Our target is a DUF488 family protein from Bacillota: MNSTNGSNAVVITGSVSSIRSIDCDEIWQITRGGPDVGDAARVFAFAPSPALFQEYRNHWRQKDPEEWWGLYVRQFREELHSQEVEIAVEKLHARVESGRTIALVCFCKDSQYCHRSLVAEFLKDRGFIVEEHQSPRPIDSGIAQVTMFV

We start from this 93-residue minibinder: HVEGMSPEELEEFMLRLMRENFGYSREEFENLMGPEEGLLDDPELYIEAMAEQLRRRAAARAAAGESGVSPEEVERAVEEIKAALRAYARALQ

This is the structural model for those sequences.
């Protein structure tokens, strides 16, 4: 089944900084650490394990991602083979089937070296339509902002 | 006060405040503070989310009879932690 214009039934991935601009029915925060943001539900099933999070925090986050991302990817993909994840996938499936759009958010600005990109790939392999949120490009000259909207 | 502290000193300062006023363990603190990318990406969003989480934790502990920290002491600690987070964000840039 494809939905050529049924965007209300998609999964959207994005940053917590974009929560207010993401058009969705529910927000799932898929982070192990950090504070709860807004009204998002915390969904640990799609977050790195405590051990993987500790490895990242203690040893990898200050290094060039090219040095550790391969190891992170290998471990995180293994973690997606759990019953906790399967239960979360079933809950996500039920919501999508009911016509709801669900956003999965984490703290990284870009998805390039972020587990949300791995969750997106995993869900696509499971038949979900998943799109990374594209933030509106800010008008960076300043003039249009001043003249149009104050 | 927090100005001039290294990132490591700021972390220990915040850990002390969170332990003393909110009952966090080191492990809980380390999990809470781990995603520094969020702090750097949108400092005000991250800092306000942290403040709300600390307030909710303090309220829950008070309701459970687990804390003797007054509401005034809670707010003072929250403001000190917010200031430390701002300094931490600056130090990481």

The site centers on the target's loop from Arg32 to Gly38. Around it lie Ser15 to Ser17, Phe107 to Lys109, and a helix bearing Phe53, Tyr56 and Arg57, with Arg61 just beyond. All the structures and binding effects we discuss are computed, not measured. Each step mutates the reference, our best design so far, and is compared with it.

We begin with D41S+R56P. The binder's Asp41 hydrogen-bonds to target Ser15 and Ser17 and rests against Lys109, while its Arg56 forms a salt bridge with target Asp36. The variant is predicted to bind far worse. Neither replacement keeps those interactions, and proline may also disturb helix 4. We keep the starting design.

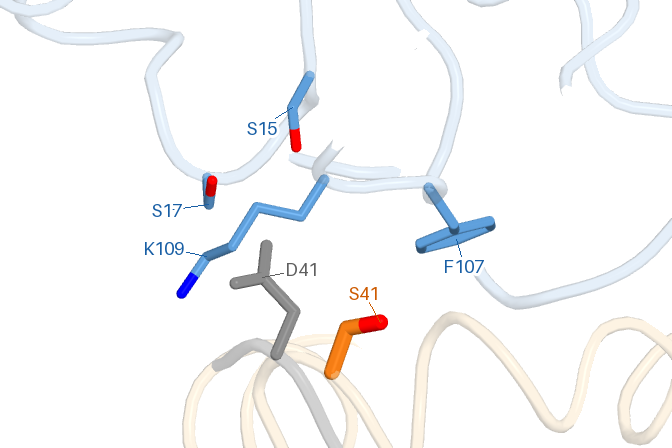
D41S near target Ser15, Ser17 and Lys109, with the old side chain gray, the new one orange and target residues blue. These views use one predicted model apiece and draw its polar contacts as dashes; the text goes by what most predictions agree on, which may be fewer bonds.

Next, E37Y replaces a binder glutamate that hydrogen-bonds to target Tyr56. It scores far below the reference. The new ring only grazes Tyr56, the binder shifts, and polar links to target Arg57 and Arg61 disappear. Tyrosine apparently cannot stand in for the carboxylate.

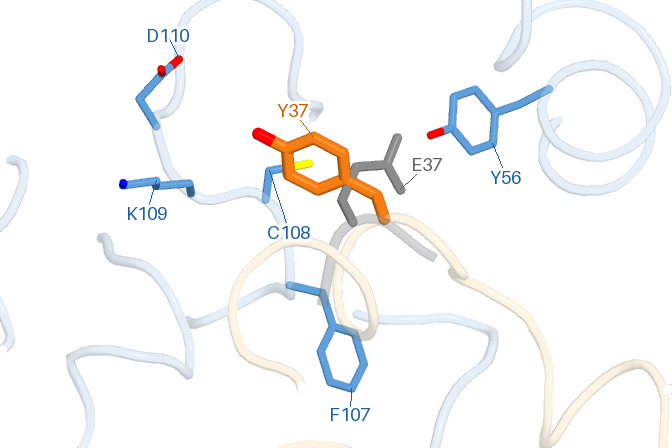
E37Y near target Tyr56, Phe107 and Cys108.

Consider E30D+L32F, in helix 2. Binder Glu30 makes a salt bridge and a backbone hydrogen bond with target Arg57; binder Leu32 lies against target Gly34 and Pro35, bonding backbone to backbone with the glycine. The pair is computed to be unfavorable. Both replacements barely reach the target; perhaps aspartate is too short, or the ring too bulky.

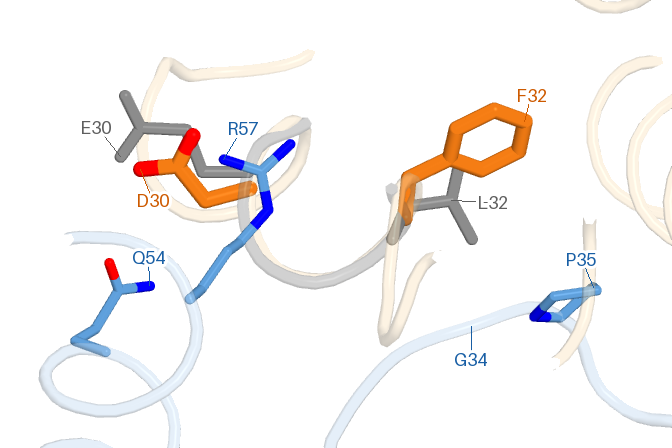
E30D+L32F near target Gly34, Pro35 and Arg57.

In E36T+Y46E, we change binder Glu36, salt-bridged to target Arg61, and binder Tyr46, which leans on target Pro35 and Phe107. We expect a far weaker binder. No reliable pose emerges, so we cannot read new contacts, though putting a charge against nonpolar rings is plausibly costly.

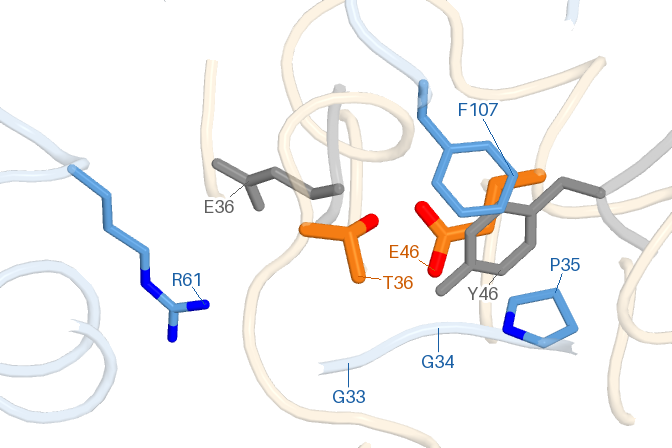
E36T+Y46E near target Pro35, Arg61 and Phe107.

E36F+E37Y makes aromatics of the glutamates that engage target Arg61 and Tyr56. This scores below the reference. The binder's Phe36 finds no stable partner, while its Tyr37 lies against target Arg57 and Arg61. That packing seems a poor trade for the lost polar bonds.

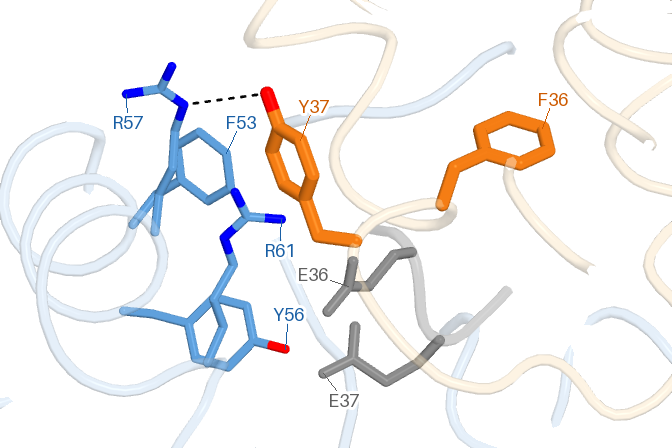
E36F+E37Y near target Tyr56, Arg57 and Arg61, with the old binder overlaid on the new pose.

Now take A49L+R56K, in helix 4. Binder Ala49 touches target Pro35 and Val37, and Arg56 pairs with target Asp36. The pair is computed to be favorable, and becomes the reference. Leucine and lysine keep the same partners, although the binder's Glu30 loses its salt bridge to target Arg57. Leucine may fill the nonpolar patch more fully, but we cannot separate the two mutations.

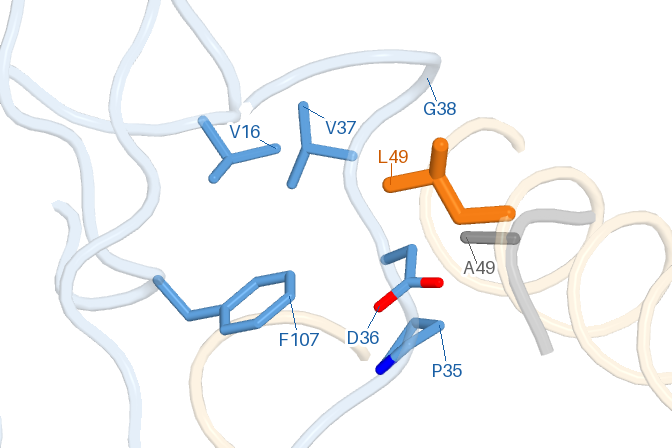
A49L near target Val16, Pro35 and Val37.

L49V alters that leucine, which sits on target Pro35 and Val37. The result is predicted to bind far worse. Valine keeps both partners and adds target Phe107, but the pose moves and binder Asn31 loses its backbone bond to target Gly34. A short, beta-branched side chain may suit this helical position poorly.

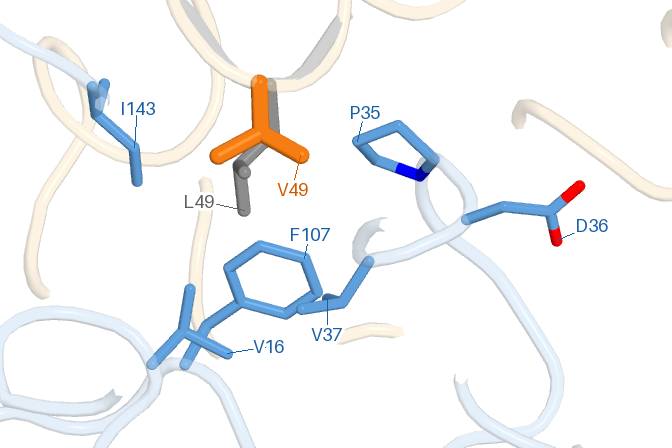
L49V near target Pro35, Val37 and Phe107, with the old binder overlaid on the new pose.

G38E+L49F changes the same leucine along with binder Gly38, which just brushes target Phe107. Here we expect a weaker binder. The phenylalanine also reaches target Val16, but the glutamate has no lasting contact, the pose shifts, and the binder's Pro35 leaves Phe107. Either mutation could be responsible.

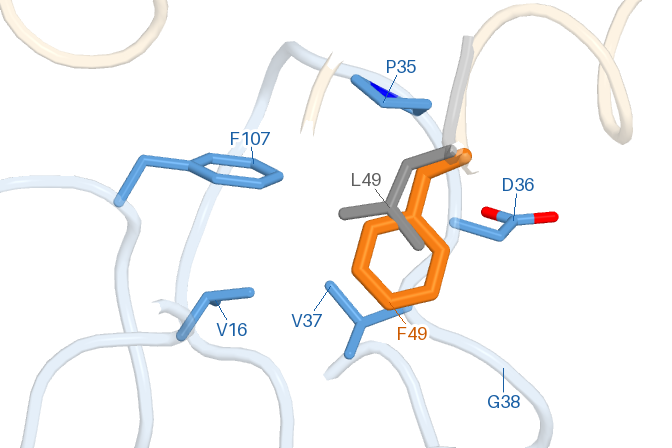
L49F near target Val16, Pro35 and Val37.

With L32G, we remove the binder side chain resting on target Pro35. This is computed to be strongly unfavorable. The glycine keeps the backbone bond to target Gly34, but binder Asn31 loses its own, and binder Lys56 lets go of target Asp36. Leucine probably steadies this stretch against the loop.

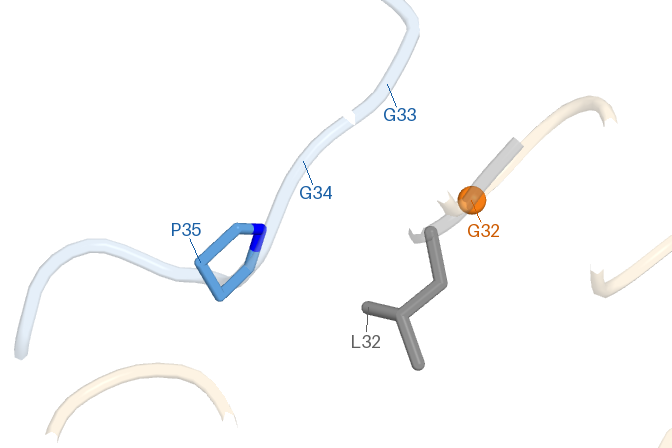
L32G near target Gly33, Gly34 and Pro35.

L49Y puts tyrosine in place of the leucine on target Pro35 and Val37. It scores about level with the reference, so leucine stays. The ring keeps both contacts and extends to target Val16. There seems to be room for an aromatic, which casts some suspicion on G38E in the earlier pair.

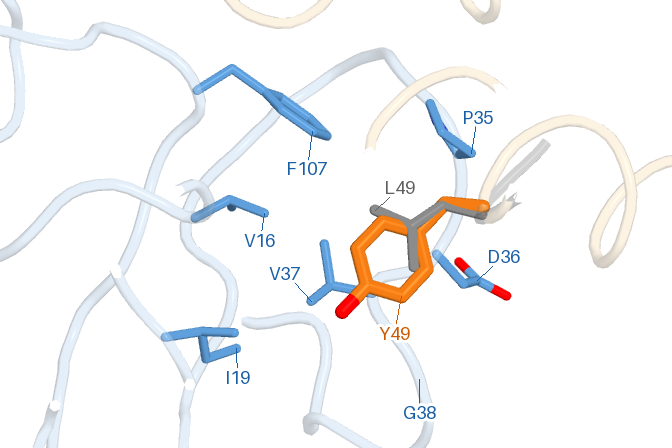
L49Y near target Val16, Pro35 and Val37.

L32K brings a charge to the binder position that touches target Pro35 and bonds to Gly34. It is predicted to bind far worse. The lysine gives up both interactions for a salt bridge with target Asp36, which binder Lys56 loses. We have apparently just moved a salt bridge, at the cost of a snug fit.

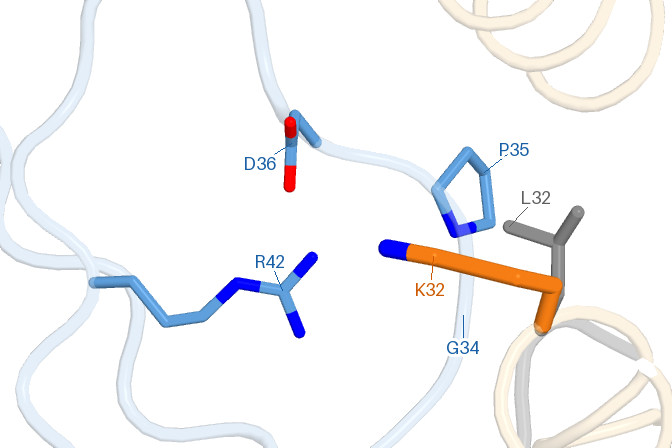
L32K near target Gly34, Pro35 and Asp36.

We turn to N31I+Q53H. Binder Asn31 makes a backbone bond with target Gly34; binder Gln53 lies against target Pro35 and Asp36 and hydrogen-bonds to the aspartate's backbone. The variant is expected to be a stronger binder, and we carry both mutations forward. Isoleucine keeps the backbone bond and adds packing with target Arg32 and Phe53, while histidine preserves glutamine's contacts. The added nonpolar surface may help, though neither mutation is tested alone.

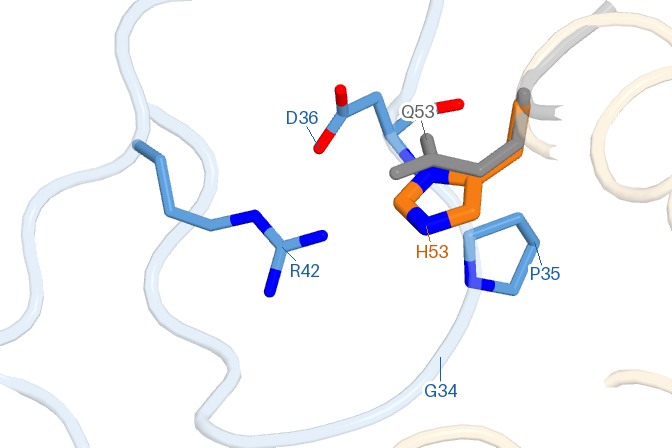
Q53H near target Gly34, Pro35 and Asp36.

P35A changes the binder's own loop proline, which touches target Gly33, Gly34, Phe107 and Val150. It scores above the reference and takes its place. Alanine keeps only Phe107, while binder Leu32 settles against target Pro35. The contacts do not readily explain this; a less constrained loop may seat better.

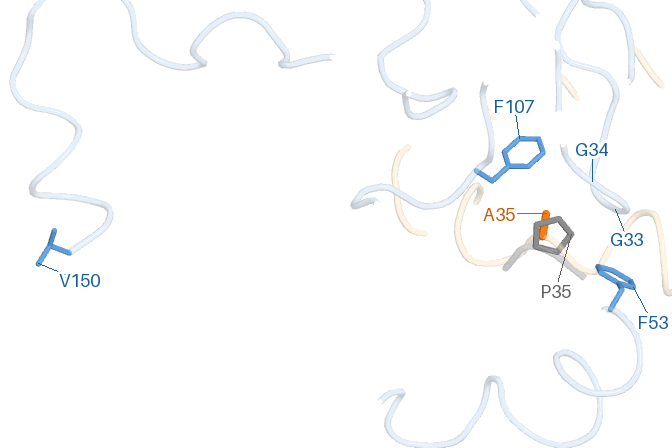
P35A near target Gly33, Gly34, Phe107 and Val150.

In G34Y+E36W, binder Gly34 barely meets target Phe53, Arg57 and Arg61, and binder Glu36 lies along Arg61. The pair is computed to be strongly unfavorable. Tyrosine packs against all those residues, but tryptophan finds no steady hold. The pose shifts, and binder Leu32 loses its backbone bond to target Gly34, suggesting that the added bulk displaces the binder.

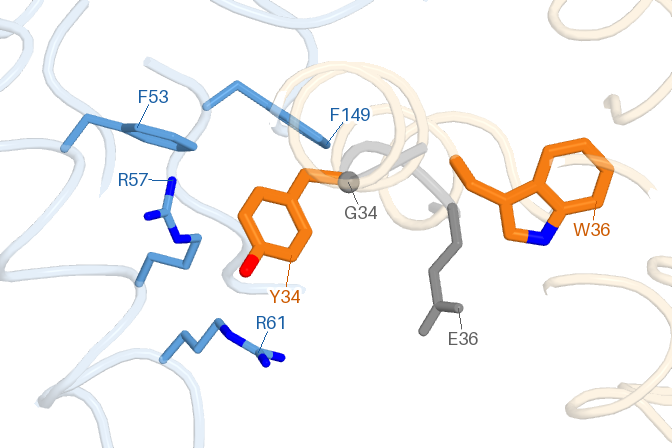
G34Y+E36W near target Phe53, Arg57 and Arg61, with the old binder overlaid on the new pose.

E30Q+E37L neutralizes two binder glutamates: Glu30, again salt-bridged to target Arg57, and Glu37, now against target Phe107 and Cys108. This scores far below the reference. Glutamine only skims the target, leucine makes no stable contact, and the binder shifts, losing the backbone bond from its Ile31 to target Gly34. One or both charges probably help position it.

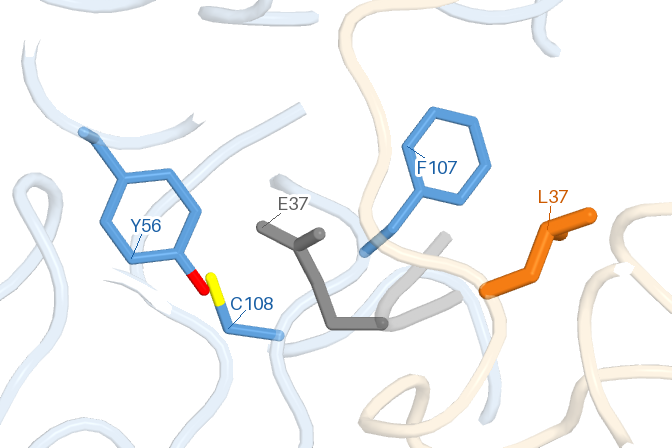
E37L near target Tyr56, Phe107 and Cys108.

Our best design therefore carries N31I+P35A+A49L+Q53H+R56K. It has a confidently modelled interface and is predicted to bind far better than the start: HVEGMSPEELEEFMLRLMRENFGYSREEFEILMGAEEGLLDDPELYIELMAEHLRKRAAARAAAGESGVSPEEVERAVEEIKAALRAYARALQ

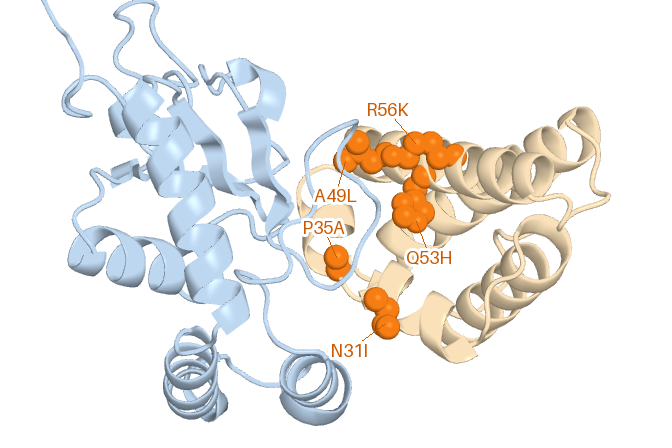
The final complex, with the target pale blue, the binder pale orange and side chains that differ from the start as orange spheres.

So what does this target want? The predictions favor a binder that grips the loop around target Gly34 and Pro35. Binder Ile31 and Leu32 bond backbone to backbone with that glycine, while Leu32, Tyr46, Leu49 and Met50 surround the proline. Leucine is preferred at binder position 32, leucine or tyrosine at 49, and alanine over proline at 35, beside target Phe107.

Around that nonpolar core, the favored design keeps polar partners: binder Glu30 for target Arg57, Glu36 for Arg61, Asp41 for Ser15 and Ser17, His53 for Asp36, and Lys56 for the backbone of Gly38. Glu37 stays too, beside target Phe107 and Cys108. Much of this evidence comes from paired mutations, so individual roles remain uncertain.

On the binder, the predictions discourage glycine or lysine at 32, valine at 49, tyrosine at 37 and, more tentatively, bulky rings at 34 and 36. Above all, they warn against gaining a contact at the price of unseating the binder from the target's loop.